# Shaping a nanobody against GrpE

The target is the nucleotide exchange factor GrpE from Nitrososphaeria, or possibly one domain of it: MTYEDLIHDSITFFENAQKRTMEKIEQTERESTKLQLNKELEAFEHLKGYWNQEKLRLELNKKYSSS

The starting binder is a 126-residue nanobody: QVQLVESGGGLVQAGGSLRLSCAVSGRASLTFFTGWFRQAPGKEREFVAGILESDGTTYVADSAKGRFTISRDNAKNSVYLQMDSLKPEDTALYYCAAIQWNKYDPTLLEDQVTYWGQGTQVTVSS

Here is the predicted structure of the unmutated complex.
Amino acid sequence: MTYEDLIHDSITFFENAQKRTMEKIEQTERESTKLQLNKELEAFEHLKGYWNQEKLRLELNKKYSSS
Amino acid sequence: QVQLVESGGGLVQAGGSLRLSCAVSGRASLTFFTGWFRQAPGKEREFVAGILESDGTTYVADSAKGRFTISRDNAKNSVYLQMDSLKPEDTALYYCAAIQWNKYDPTLLEDQVTYWGQGTQVTVSS
């Protein structure tokens, strides 16, 4: 497993977690539960953002000179 | 929303210098990469230089290495491109670009750009 594979798998993991959470929101009637599930979506977006930044860093390192 | 406003372009003789500025306004705290692209007539837009917000690491394209320096002034929310030893082939429209926390996952750096500026013209005469 390469670091690129880890980045890809991590992004995919959080995308799938967001998809499942959105499905739970659609099936939930209780507003307090919907609020908590939306907070989870936000957390997944931030975690995915970390790995998107790592992906960008690797692409930049491959193609351009860094300082 | 983020707005990017470029300035500092103009006409300069070969061997001369210019400093481009990009003022970043709006939700700038969500930006994690800010930089410059350029497009010469009849050519595809290409990356010039950029800064990672997280640690300040800079990246420069091979065509500009040793001649262009990118920097950031956090107090002014501005990014600068110092262009020295300019050549006629640097003639292009220069765009400021920002990448934010984005679910889009392309393979090209240009495709990852969330916001573009309007561009500022740089013309280098021989």

The site on the target is a helical stretch from Glu45 to Asn61, followed by Tyr64 and a short strand, Ser65 to Ser67. The nanobody meets it with three loops, CDR1 to CDR3, and part of its framework. Numbering runs sequentially along each chain, without an antibody scheme.

Nothing here is measured: the structures are computed, and each binding change reflects how a model rates the variant's interface. Each round starts from the running best, and its mutations carry forward only if they improve on it.

## The terminal strand and the helix face

In round 1, asparagine in place of Thr58 with serine in place of Thr107 makes predicted binding no different. Asn58 keeps the backbone hydrogen bond to target Ser67 and adds another bond to it, while position 107 only grazes the target either way. Binder Asp105 stops packing against target Lys55.

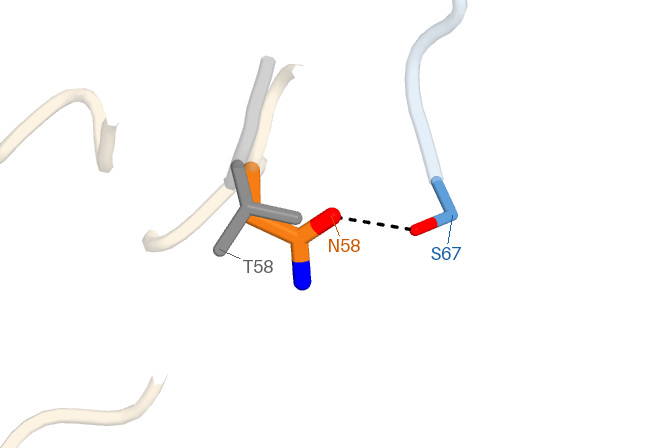
Asparagine (orange) in place of Thr58 (gray), with target Ser67 (blue). These views use one predicted model apiece and draw its polar contacts as dashes; the text counts only contacts that most of the models share.

Note on round 2, serine in place of Asp55 and valine in place of Asp105: predicted binding goes down. The aspartates form salt bridges with target Arg57 and Lys55, respectively. Removing their charges is a plausible cause, but the variant cannot be placed reliably on the target.

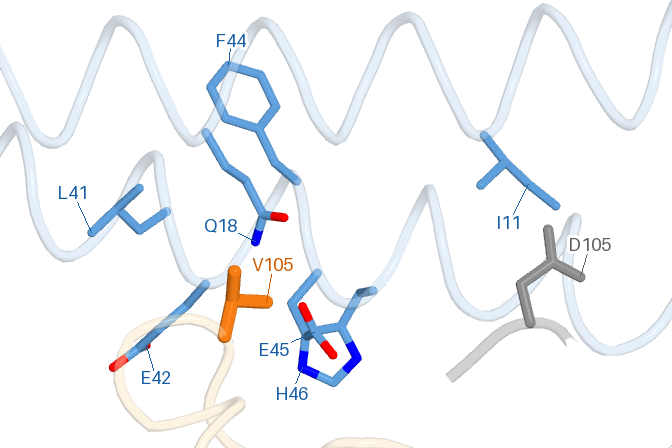
Valine in place of Asp105, overlaid on the earlier pose, with target residues including Phe44, Glu45 and His46.

The way I see round 3, isoleucine in place of Phe32 is a gain for predicted binding, and it joins the running best. Both side chains rest against target Gln53 and Leu56. With the partners unchanged, the smaller, branched hydrophobe may simply fit the helix better.

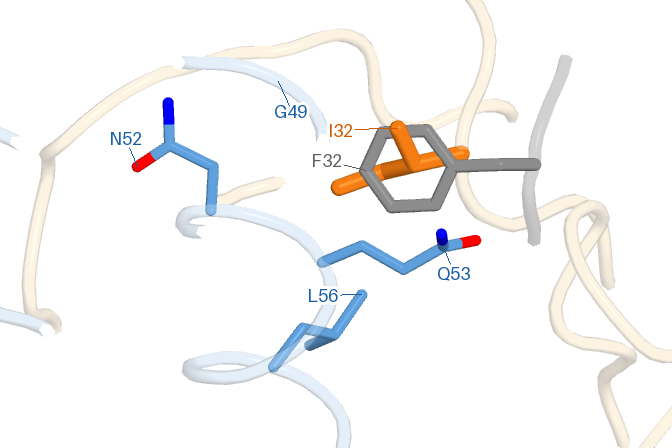
Isoleucine in place of Phe32, with target Asn52, Gln53 and Leu56.

With the running best as the baseline, round 4's isoleucines in place of Thr57 and Tyr59 sharply lower predicted affinity. Thr57 is peripheral, but Tyr59 lies against target Leu60, Asn61, Tyr64 and Ser66 and hydrogen-bonds to Asn61. Losing that ring is the likelier culprit, though the mutations come together and yield no dependable pose.

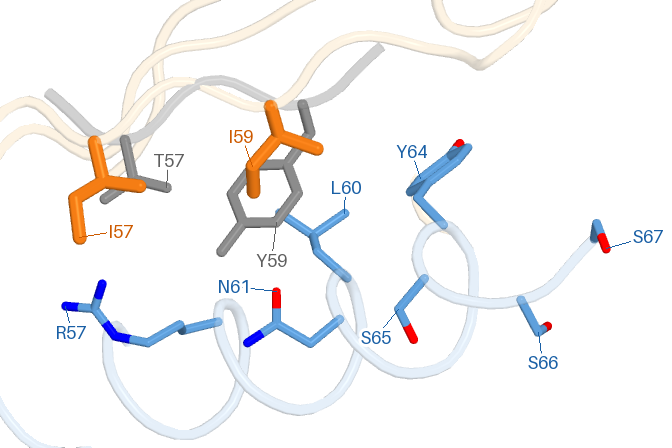
Isoleucines in place of Thr57 and Tyr59, with target Leu60, Asn61 and Tyr64.

## CDR3 and the edges of the site

In round 5, tryptophan in place of Thr57 with histidine in place of Trp101 leaves predicted binding about the same. Trp57 settles against target Ser66 and Ser67, hydrogen-bonding to the former. His101 still touches target Glu45 and Gly49, loses His46 and gains a backbone hydrogen bond to Asn52. Extra contacts need not add up to an advantage.

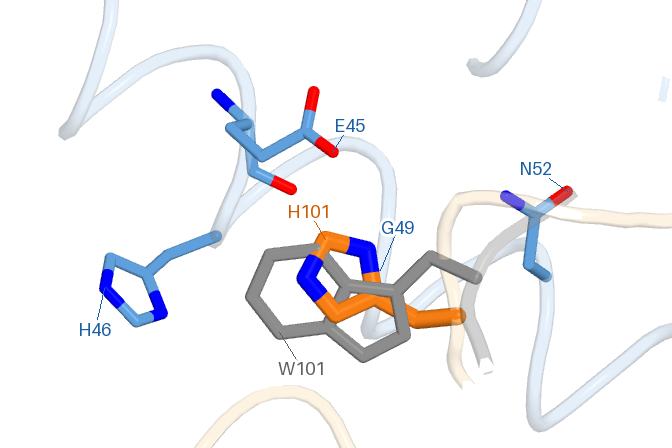
Histidine in place of Trp101, with target Glu45, His46, Gly49 and Asn52.

Note on round 6, valine in place of Pro106: modelled binding stays put. Neither residue holds a lasting contact. Elsewhere, binder Thr58 and Asn102 gain contacts with target Ser67 and Lys55, while binder Trp101 lets go of target Glu45 and Gly49.

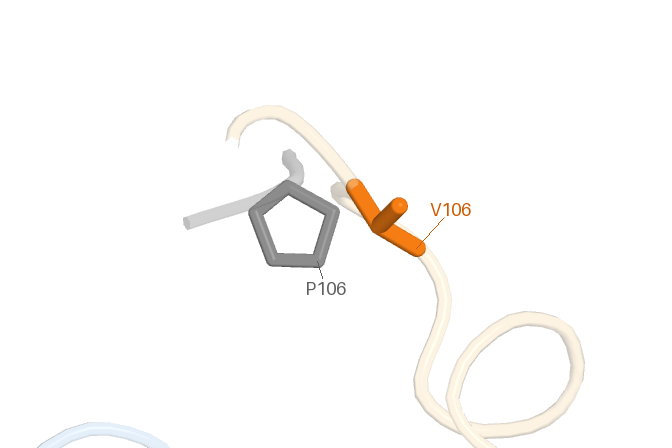
Valine in place of Pro106, with no target residue near enough to draw.

As I see round 7, glutamate in place of Trp101 with asparagine in place of Tyr104 is a predicted gain, and both stay. Tryptophan's packing on target Glu45, His46 and Gly49 gives way to a faint touch on Asn52, and position 104 still only brushes target Lys55. Binder Leu52 gains packing against target Gln53, but the contacts do not clearly explain the improvement.

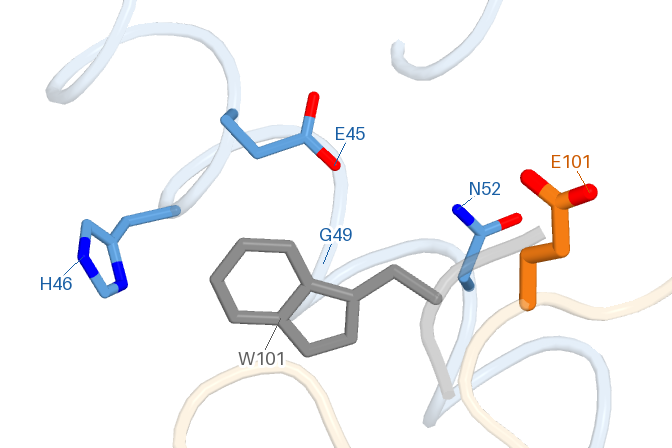
Glutamate in place of Trp101, with target Glu45, His46, Gly49 and Asn52.

Against the running best, round 8's tryptophan in place of Ile99 and tyrosine in place of Leu108 greatly lower predicted affinity. Ile99's contact with target Leu56 disappears, neither new ring engages the target consistently, and binder Leu52 loses target Leu60. The added bulk may disturb how the loop sits.

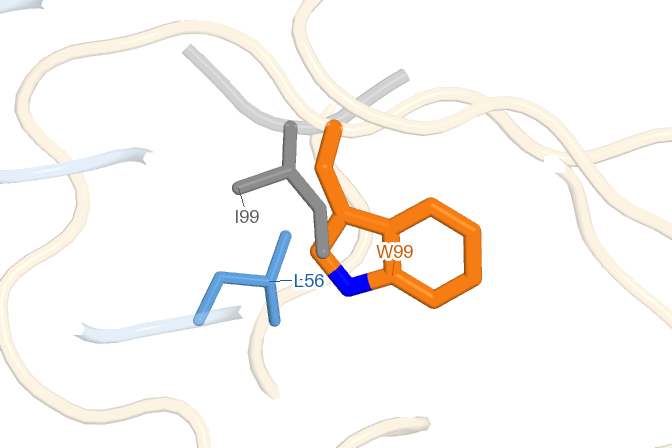
Tryptophan in place of Ile99, with target Leu56.

## CDR2 along the helix and strand

In round 9, glutamine in place of Leu52 makes predicted binding far weaker. The leucine nestles against target Gln53, Arg57 and Leu60. The variant's pose is uncertain, but a polar amide probably suits this patch of leucine and side-chain carbons poorly.

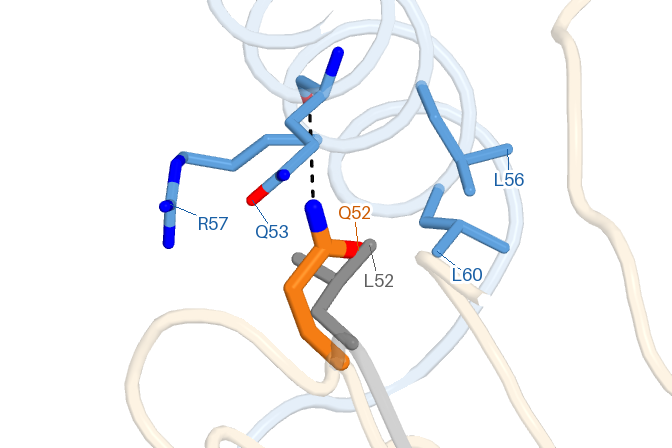
Glutamine in place of Leu52, with target Gln53, Leu56, Arg57 and Leu60.

Note on round 10, histidine in place of Thr58: predicted binding holds level. His58 adds packing against target Ser67, and binder Leu52 reaches target Leu56. The hydrogen bond to Ser67 joins backbone to backbone, which may be why it survives the swap.

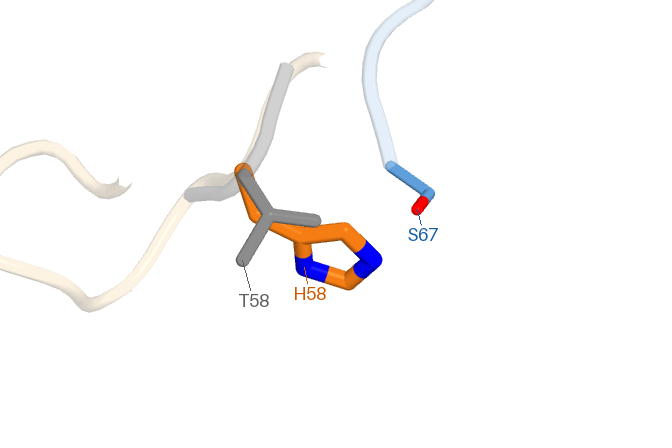
Histidine in place of Thr58, with target Ser67.

The way I see round 11, serine in place of Asp55 is a loss for predicted binding, this time without a second mutation. The salt bridge to target Arg57 goes, as do binder Thr57's hydrogen bond to that arginine and binder Leu52's contact with target Leu60. A short, neutral serine apparently cannot stand in for the carboxylate.

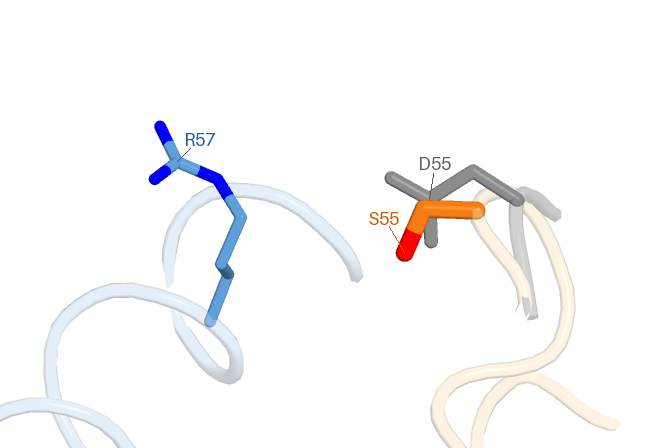
Serine in place of Asp55, with target Arg57.

With the running best as the baseline, round 12's leucine in place of Tyr59 and serine in place of Asn102 steeply lower computed affinity, leaving no trustworthy pose. Leucine lacks the tyrosine's broad ring and hydroxyl. However, Asn102 touches target Lys55 and hydrogen-bonds to Glu59, so either mutation could contribute.

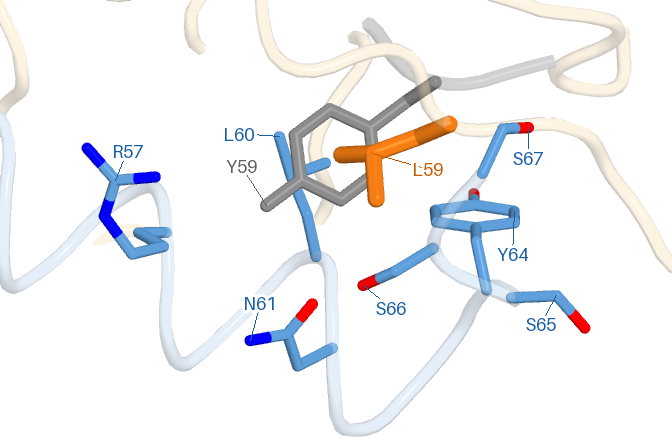
Leucine in place of Tyr59, with target Leu60, Asn61, Tyr64 and Ser66.

In round 13, lysine in place of Glu53 makes predicted binding stronger and is kept. The glutamate only skims target Gln53, whereas the lysine makes a backbone hydrogen bond to it, although binder Leu52 loses target Leu60. No salt bridge appears, so the benefit may come from how the loop sits.

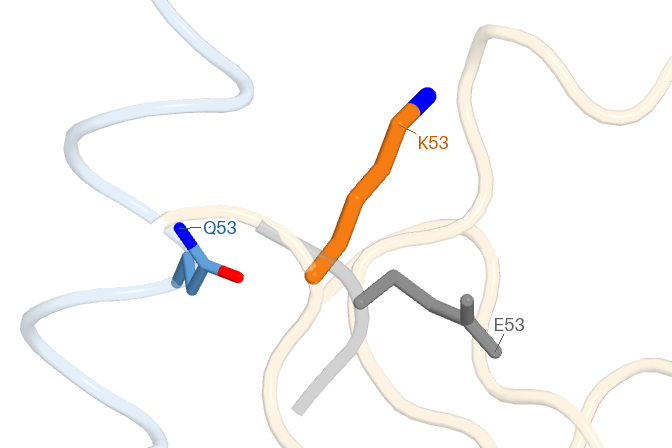
Lysine in place of Glu53, with target Gln53.

Note on round 14, glutamate in place of Thr58: predicted binding goes down. The backbone bond to target Ser67 remains, so the contacts offer no explanation. Since asparagine and histidine are tolerated here, negative charge may be the problem.

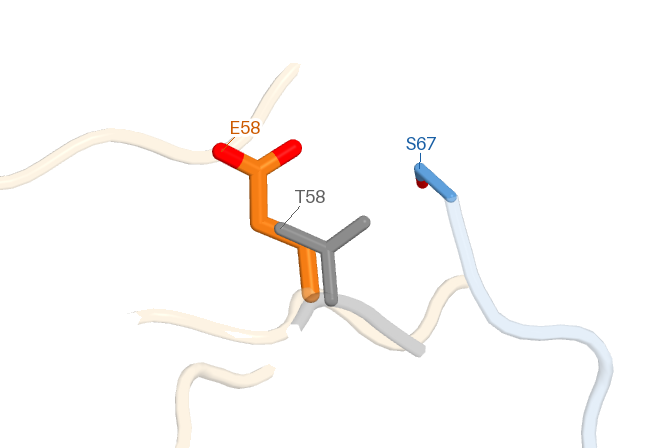
Glutamate in place of Thr58, with target Ser67.

As I read round 15, tyrosine in place of Asp55 is a loss for modelled binding. The ring lies against target Glu54 and Arg57 and hydrogen-bonds to Glu54, but the salt bridge is gone. Binder Ser54 and Thr57 also lose their hydrogen bonds to target Arg57, and binder Val60 its backbone bond to target Ser65. New packing seems a poor trade for that network.

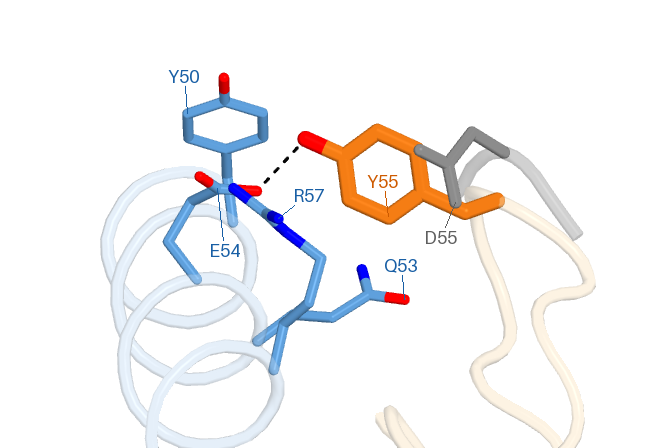
Tyrosine in place of Asp55, with target Glu54 and Arg57.

Relative to the running best, round 16's lysine in place of Ser54 lowers predicted affinity. Lysine reaches target Tyr50 and keeps the backbone bond to Gln53, but gives up serine's other hydrogen bonds to target Gln53 and Arg57. A small hydroxyl probably fits between those partners better than a long, positive side chain.

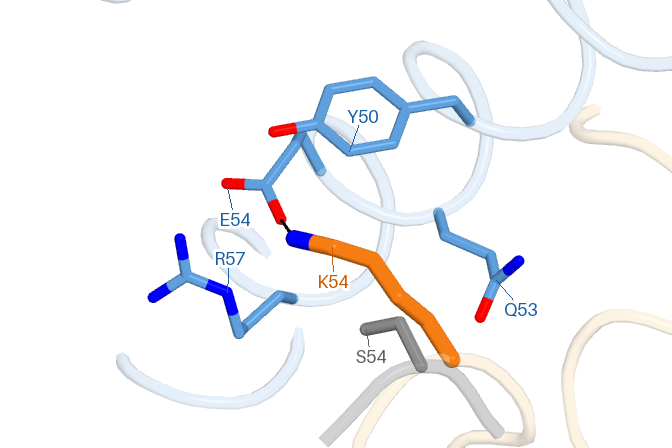
Lysine in place of Ser54, with target Tyr50, Gln53 and Arg57.

## Around target Gly49 and Asn52

In round 17, isoleucine in place of Thr31 with proline in place of Glu101 makes predicted binding stronger, and both carry forward. Position 31 has no stable contact before or after. Proline removes a negative charge near target Glu45 and rests on target Asn52. Target Lys55 gains a salt bridge with binder Asp105 while losing binder Asn102's packing. Relief of repulsion is plausible, but neither mutation is tested alone.

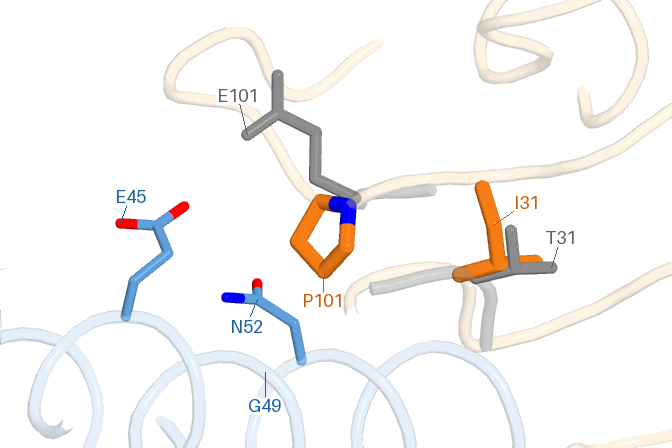
Proline in place of Glu101 and isoleucine in place of Thr31, with target Glu45, Gly49 and Asn52.

Note on round 18, glutamate in place of Ile32 and tryptophan in place of Ser54: predicted binding falls a long way. Position 32 leaves target Gln53 and Leu56, now touching Gly49 and Asn52. Trp54 spreads over target His46, Gly49, Tyr50 and Gln53 but loses serine's side-chain hydrogen bond, and binder Leu30 loses target His46. Either the new charge or the bulk could be responsible.

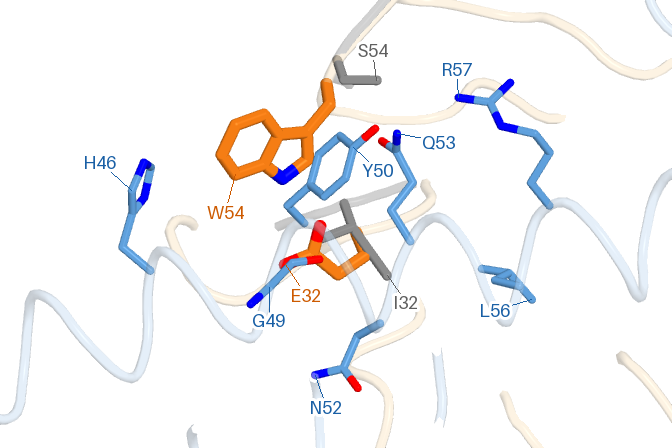
Tryptophan in place of Ser54 and glutamate in place of Ile32, with target Gly49, Tyr50, Gln53 and Leu56.

## The whole interface

The best design comes from round 17 and is predicted to bind far better than the start: QVQLVESGGGLVQAGGSLRLSCAVSGRASLIIFTGWFRQAPGKEREFVAGILKSDGTTYVADSAKGRFTISRDNAKNSVYLQMDSLKPEDTALYYCAAIQPNKNDPTLLEDQVTYWGQGTQVTVSS

It carries Ile31, Ile32, Lys53, Pro101 and Asn104. Only Ile32 and Lys53 show their benefit as single mutations.

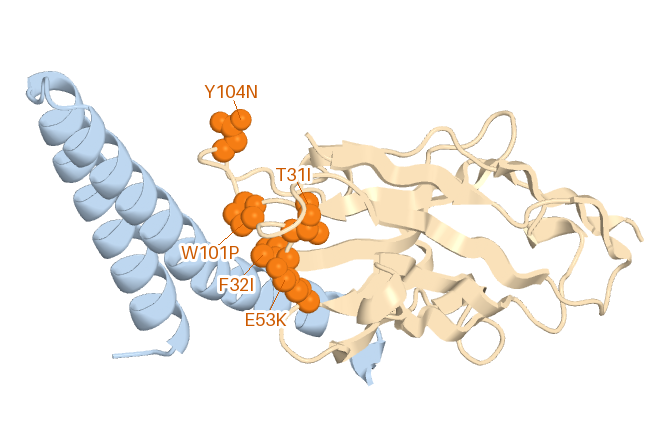
The final complex, with the target pale blue, the binder pale orange and side chains changed from the start as orange spheres.

The predictions favor hydrophobic cover along the target's Gln53, Leu56 and Leu60, supplied by binder Ile32, Phe33, Leu52 and Leu109. They favor a negative Asp55 on the binder facing target Arg57, with binder Lys53 and a small, polar Ser54 hydrogen-bonding to target Gln53. Toward the target's end, binder Thr58 and Val60 pair with the strand through their backbones. Binder Tyr59 spans helix and strand and looks worth keeping, though it is only replaced alongside other mutations. Binder position 101 does not appear to need a large ring.

On the binder, the predictions argue against a polar residue at 52, long or bulky side chains at 54, losing the charge at 55 and adding a negative one at 58. With less certainty, because the mutations are paired, they also disfavor glutamate at 32, aliphatic replacements at 59 and large aromatics at 99 and 108.